Designing a small binder for a Pelagibacterium 2',5' RNA ligase

This site on the 2',5' RNA ligase from Pelagibacterium poses a mixed chemical problem. Greasy side chains lie among charged ones and stretches of loop backbone, so a binder must cover nonpolar surface without leaving buried polar groups unpartnered. Nothing here is measured; every structure and outcome is computed.

Target sequence: MDAPLLFQQLPLAARPPFYFALRPDVVTAARIRTLARHLQRRDRIGGQLYSADRLHVSLCPIGLDGLRRGDLAAAIHAAAEITLERFPLRFDSTASVRGRGGHCLILRASAQCRGVLRLADVLRHNLAGAGLAVPGGAGDPHLTMIRQTTETPESRLAAPIEWLADEFVLARLGGSANGDLGRWPLKK

Starting binder, a 68-residue miniprotein: MDEIKRLLAEFADDFPGYPDYAARAVKKMLRREGATREEAREVIDLYRDYYGPEHEEGYRALRREFLD

The predicted pose of the binder on its target:
């Protein structure tokens, strides 16, 4: 059951940086995009919505300054060692953060979203043990909905966005789900 | 230098809470490319725009290494 994920092949042209992430399921992705459009209309803000296949919660970056030979394979092996159970995600507010060309409107995780932090910590530990440069700690879990927009006040959602994290992926910075390099289930 | 700026911009969008990791990466990339003082200034200014200039050890370390 815990056999390595079956990948037909790694893209030979794949270039760092990469990052481990959680992606919402199709239904949740649609709800997030509907929410984002609603907020754009309500608050009269512009910006570029993330397409459904680019929505994600970042866990741990690797290779911003490049990867050494074998580092990608080592990262894939380190990810395969993870045996954490699946966990709920819950986002109960929006906030703005500074970004390229303006601000990003994000979903901010509830204070009780400990599963994301635990997974990020185990990934960071396993990657460091494999010799990769990793962050010293993790930022707060969030999901970006809109880029290159105006700053908006933080606000509470009337209805939280929730889904079950049952797998994590290795993504390309700036890429979409069809370019993901790997996918690993979390335990039931 | 344009690639470094592009990577930093994309990274800051996805990882706003990782200023120290980004600073270490920028330092290594600038060293590897042999950036001139002016090229380094452009990248370091961009870093500051994304992560903030004060209370950021990474920003001050980058300035000290490449601009002092």
């Amino acid at each position: 059951m815990d056999a390595p994920l079956l990948f037909q092949q790694l893209p030979l042209a794949a270039r760092p940086p990469f990052y481990f992430a959680l992606r919402p399921d199709v239904v949740t992705a649609a709800r997030i995009r509907t929410l984002a459009r609603h907020l754009q209309r309500r608050d009269r803000i512009g910006g570029q919505l993330y397409s459904a296949d680019r929505l994600h919660v970042s866990l741990c970056p690797i290779g911003l300054d490049g990867l050494r030979r074998g580092d990608l394979a080592a990262a894939i092996h380190a990810a395969a060692e993870i045996t954490l159970e699946r966990f709920p995600l819950r986002f109960d507010s929006t906030a703005s953060v500074r970004g390229r060309g303006g601000h990003c409107l994000i979903l901010r995780a509830s204070a009780q979203c400990r599963g994301v932090l635990r997974l990020a910590d185990v990934l960071r530990h396993n990657l460091a043990g494999a010799g990769l440069a990793v962050p010293g700690g993790a930022g707060d879990p969030h999901l970006t909905m809109i880029r290159q927009t105006t700053e908006t006040p933080e606000s509470r959602l009337a209805a939280p966005i929730e889904w079950l994290a049952d797998e994590f992926v290795l993504a390309r910075l700036g890429g979409s789900a069809n370019g993901d390099l790997g996918r690993w289930p979390l335990k039931k | 230098m344009d690639e470094i700026k592009r990577l930093l911009a994309e990274f800051a969008d996805d990882f706003p809470g990782y200023p120290d990791y980004a600073a270490r990466a920028v330092k290594k990339m600038l060293r590897r490319e042999g950036a001139t003082r002016e090229e380094a200034r452009e990248v370091i200014d961009l870093y500051r725009d994304y992560y903030g200039p004060e209370h950021e050890e990474g920003y001050r370390a980058l300035r000290r290494e490449f601009l002092d």

The starting binder is the first running best. All mutations are in the binder, and they carry forward only when a mutant takes over that role.

1. Do E to A at position 10, Y to A at 18 and Y to L at 50 give the target a stronger predicted partner? No, an equivalent one, so the running best stays. Binder A10 and L50 still reach target L173 and R100 respectively, while A18 keeps target P135 but loses P61. These original side chains seem dispensable here.

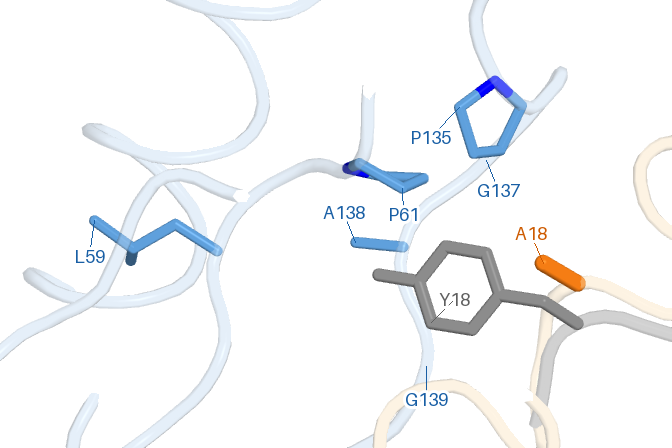
Y to A at 18 beside target P61 and P135, with the old side chain gray, the new one orange and target residues blue. These views use one predicted model apiece and draw its polar contacts as dashes; the text goes by what most predictions agree on, which may be fewer bonds.

2. What is the predicted binding consequence of D to E at position 14 with A to M at 22? A large decline. Binder E14 keeps the hydrogen bond to target Y50 and adds one to H56, and M22 leans on target L64, which alanine only grazes. These added contacts do not explain the drop.

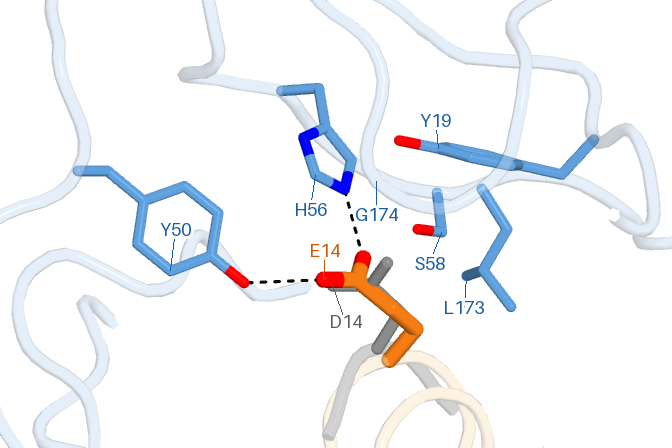
D to E at 14 near target Y50, H56 and L173.

3. In which direction do P to S at position 16, Y to I at 21 and R to Y at 24 push predicted binding? Sharply downward, with no reliable pose. The original loop proline rests on target V97 and H142, the tyrosine covers target P61, L64, V134 and P135, and the arginine hydrogen-bonds to target V134's backbone. Any of these losses could matter.

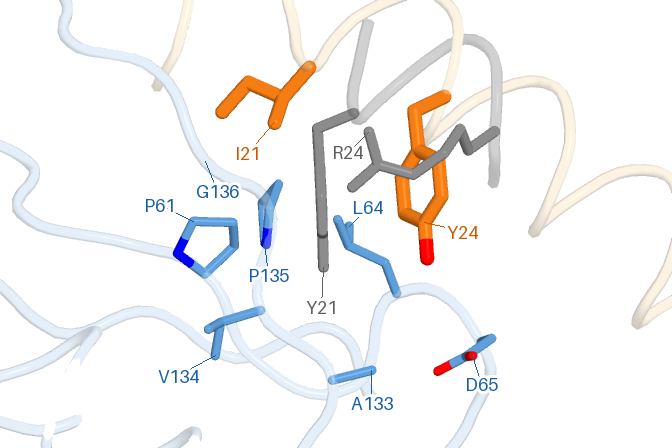
Y to I at 21 and R to Y at 24 near target L64, V134 and P135.

4. Do E to I at position 10, Y to H at 21 and R to F at 24 undermine the running best? Yes, predicted binding falls and the pose shifts. Binder I10 still touches target L173. The smaller, more polar histidine keeps target P135 but leaves P61, L64 and V134, and hydrogen-bonds to the backbone of G137 instead of G63. Binder F24 covers part of that patch, but cannot form arginine's hydrogen bond.

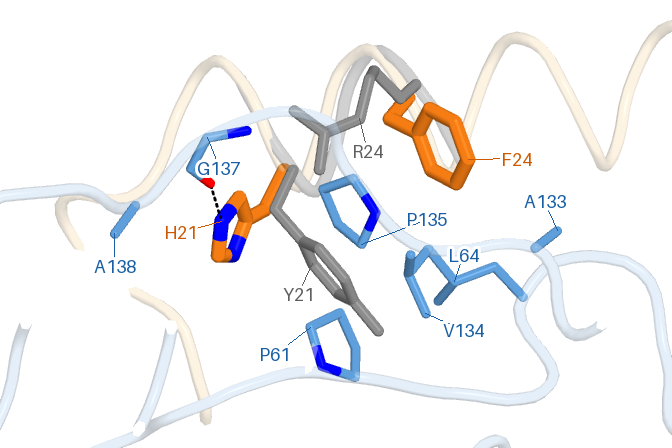
Y to H at 21 and R to F at 24 near target P135 and G137, with the old binder laid onto the new pose.

5. Is predicted binding lost with D to P at position 13, G to D at 17 and Y to F at 18? No, it is gained, and this mutant becomes the running best. Binder F18 keeps target P61 and P135 and adds A138 and G139. Binder D17 hydrogen-bonds to target D140's backbone, despite their like charges, while P13 trades target R100 for R98 and G99. Fuller contact with the loop around target G139 may help, though no mutation is tested alone.

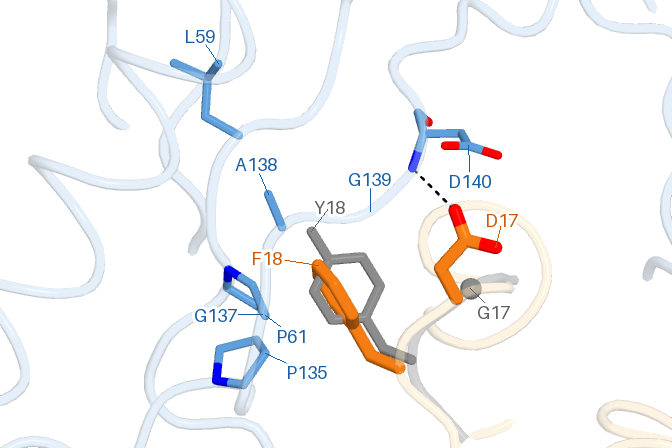
Y to F at 18 and G to D at 17 beside target P135, G139 and D140.

6. Would F to M at position 15, D to G at 17 and A to S at 25 make a stronger partner? No, a far weaker one is predicted, with no trustworthy pose. The mutant gives up a ring lying on target Y19, S58 and P61, removes the aspartate beside target D140, and puts a hydroxyl where alanine meets target L64 and D65. Poorer nonpolar packing is one possible cause.

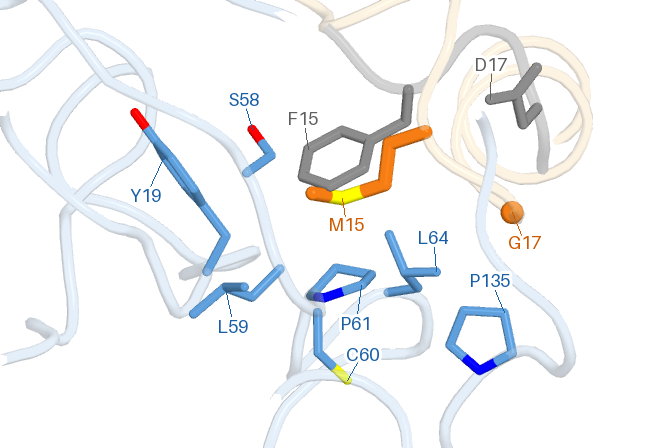
F to M at 15 and D to G at 17, with target Y19, S58 and P61.

7. How does predicted binding respond to Y to V at position 21 with Y to A at 50? It declines steeply, and no pose is dependable. Valine is probably too short to span target P61, L64 and P135 as tyrosine does. The other lost ring, in the binder's third helix, lies against target R98 and G99.

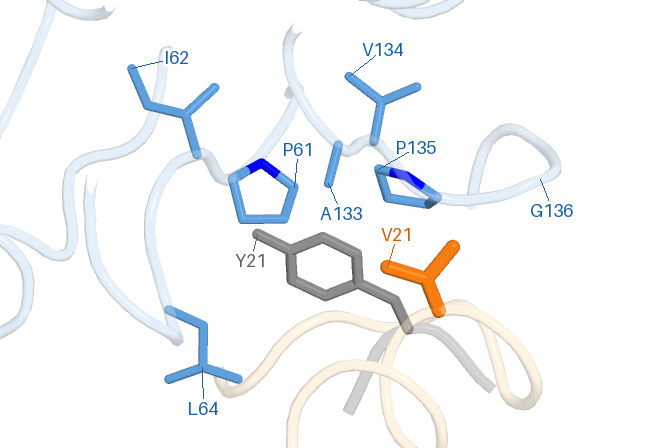
Y to V at 21 near target P61, L64 and P135, with the mutant laid onto the earlier pose.

8. Which way do F to M at position 15, D to S at 17 and Y to F at 21 move predicted binding? Far downward, leaving no credible pose. Phenylalanine preserves the ring at 21 but cannot make tyrosine's hydrogen bond to target G63. Yet this mutant shares with mutant 6 the loss of binder F15 and D17, so the missing hydroxyl need not be responsible.

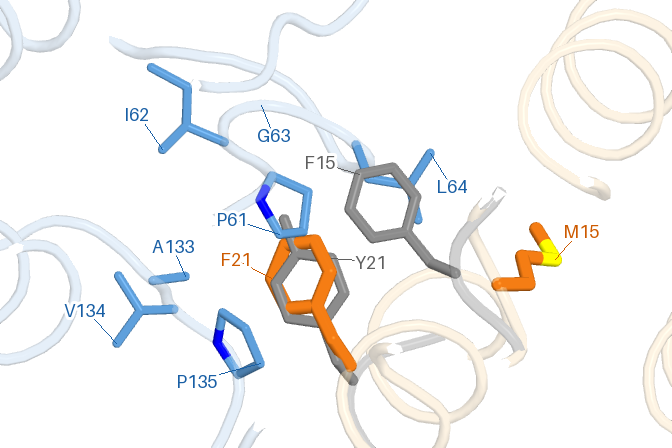
Y to F at 21 and F to M at 15 near target P61, G63 and L64.

9. Do F to Y at position 11, A to L at 22 and Y to F at 50 undercut the running best? Yes, severely, by prediction. Binder Y11 keeps target L64 but loses P61, L22 presses on that same leucine, and F50 moves from target R98 and G99 to R100. Extra bulk around target L64 may disturb the fit.

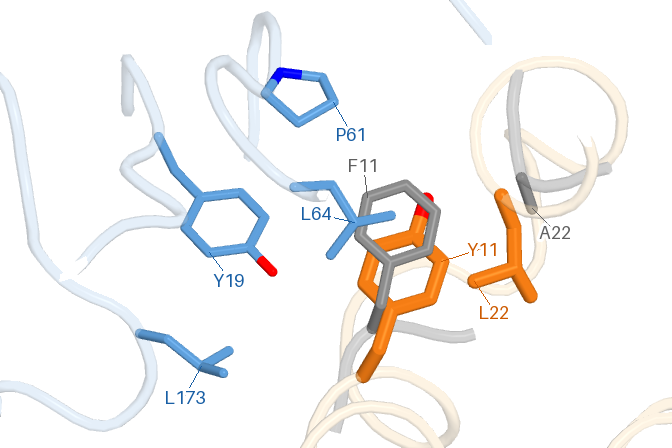
F to Y at 11 and A to L at 22 near target P61 and L64.

10. Is binding expected to suffer with L to R at position 7 and P to D at 13? No, it improves, giving a new running best. Leucine touches just target P17, whereas arginine also lies along L12 and L64 and hydrogen-bonds to the backbones of L12, R15 and L64. Its long chain and many donors suit such loops. The restored binder D13 forms a salt bridge and a backbone hydrogen bond with target R100. Either mutation could contribute.

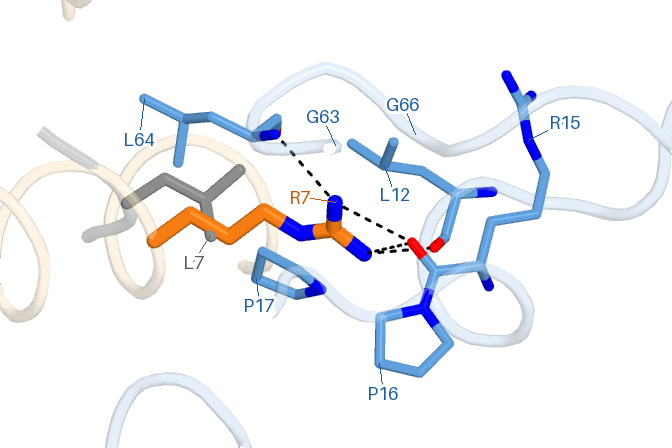
L to R at 7 among target L12, R15, P17 and L64.

11. Does the target gain a stronger predicted partner from D to E at position 14 and M to Y at 29? No, a much weaker one. Binder E14 swaps a hydrogen bond to target Y50 for bonds to H56 and S58. Tyrosine keeps target D65 but loses methionine's contacts with L12 and L64, and binder E3 and R7 also lose contacts with target L12. The hold on that helix may be loosening.

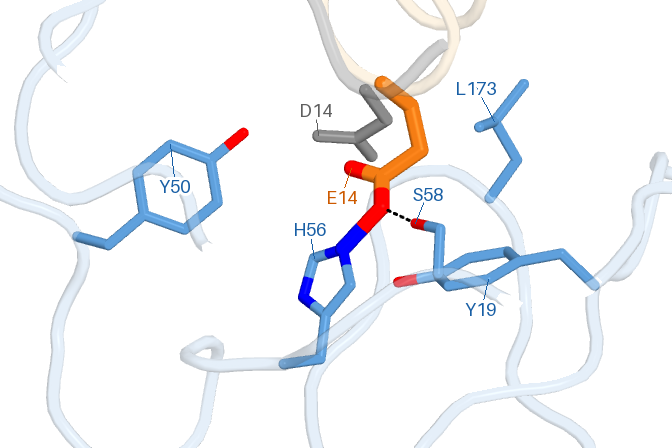
D to E at 14 near target Y50, H56 and S58.

12. What is the modelled consequence of E to Q at position 3 with F to L at 11? A large decline, without a convincing pose. Glutamine removes a charge beside target L12 and A13 but keeps the shape. The likelier cause is leucine, which may not fill the ring's place among target P61, L64 and L173.

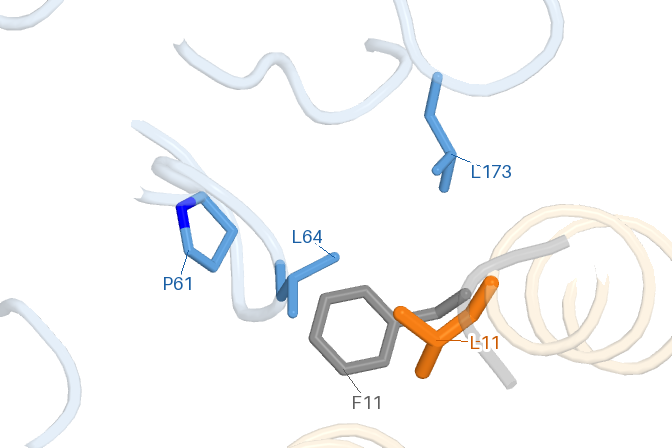
F to L at 11 among target P61, L64 and L173.

13. Where do F to W at position 11, D to S at 17 and A to M at 22 send predicted binding? Steeply downward. Tryptophan keeps target L64 and reaches P17, but leaves P61 and L173, suggesting a poor fit. Serine loses the hydrogen bond to target D140, and methionine again adds bulk against target L64.

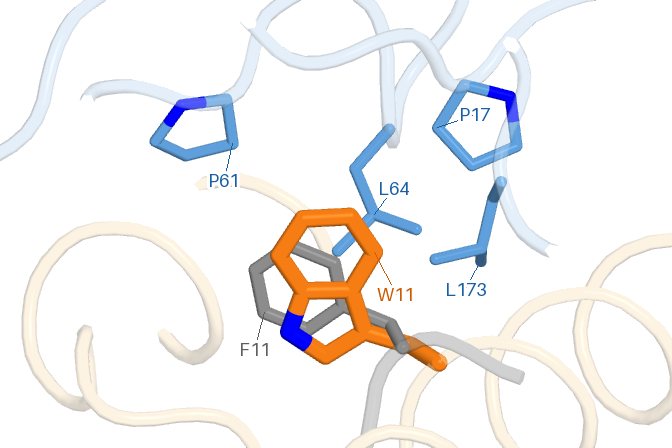
F to W at 11 near target P17, P61 and L64.

14. Do A to E at position 12, F to I at 15 and E to G at 33 undermine predicted binding? Yes, badly, and the pose is uncertain. Binder A12 and E33 only brush the target, whereas F15 lies on target Y19, S58, C60 and P61. Branched isoleucine may fit these strands poorly, though glycine could also loosen the binder's second helix.

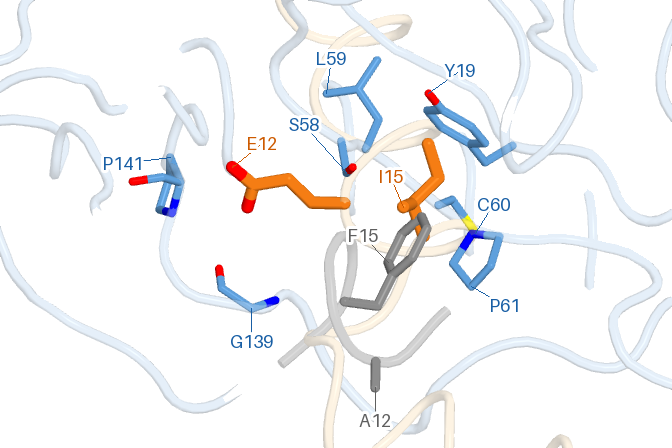
F to I at 15 and A to E at 12, with target Y19, S58 and P61 and the mutant laid onto the earlier pose.

15. Is predicted binding lost with E to V at position 3, Y to P at 21 and G to S at 52? Yes, heavily, and no reliable pose emerges. Proline removes the ring from target P61, L64, V134 and P135 and may distort the binder's second helix. Binder E3's contacts with target L12 and A13 are also at stake, while G52 merely skims target R98.

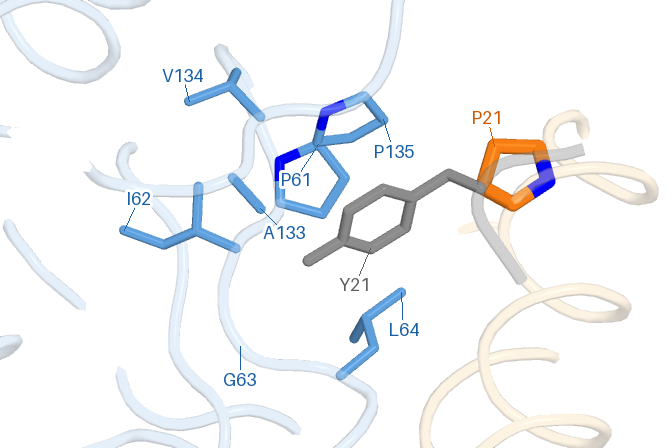
Y to P at 21 near target P61, L64 and P135.

16. Could R to E at position 7, K to M at 28 and Y to R at 50 make a stronger partner? No, the prediction is far weaker, with no dependable pose. Glutamate cannot donate arginine's hydrogen bonds to the target backbone. Methionine removes a positive charge beside target D65, and the new arginine adds one near target R100. All three changes look electrostatically unfavorable.

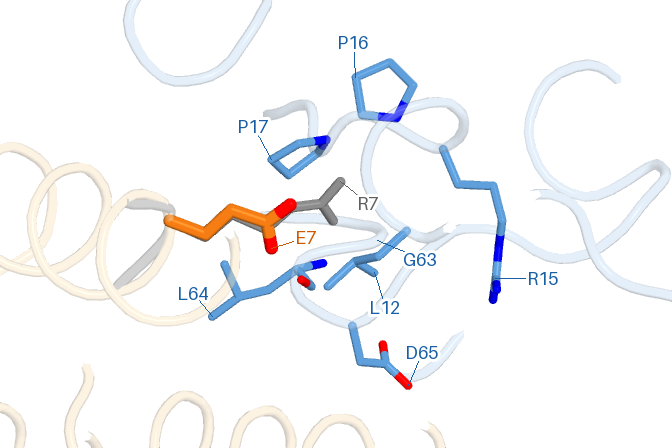
R to E at 7 near target L12, R15 and L64, with the mutant laid onto the earlier pose.

The overall best is mutant 10, which carries L to R at position 7, G to D at 17 and Y to F at 18. Its interface is modelled with confidence, and its predicted binding is far better than the starting binder's.

Final binder: MDEIKRRLAEFADDFPDFPDYAARAVKKMLRREGATREEAREVIDLYRDYYGPEHEEGYRALRREFLD

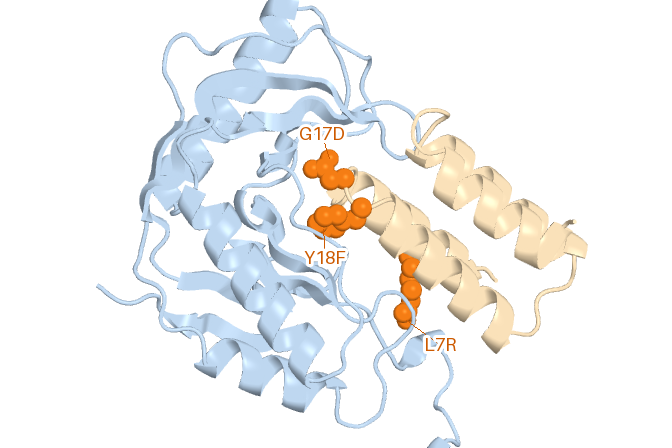
The final complex, with the target pale blue, the binder pale orange and side chains that differ from the start as orange spheres.

The predictions favor an aromatic core around target P61: phenylalanine at binder positions 11, 15 and 18, and tyrosine at 21. Position 18 appears more forgiving than the others. Around this core, they favor arginine at 7 to bond with the target's loop backbone, and aspartate at 17 beside target D140. The best design also pairs aspartate at 13 with target R100, although proline is tolerated there, and keeps proline at 16, arginine at 24 and methionine at 29.

The predictions argue against replacing the rings at 11, 15 or 21, lengthening the aspartate at 14, enlarging the alanine at 22, or reversing the charge at 7. Because every mutant combines mutations, these preferences for single positions remain inferences.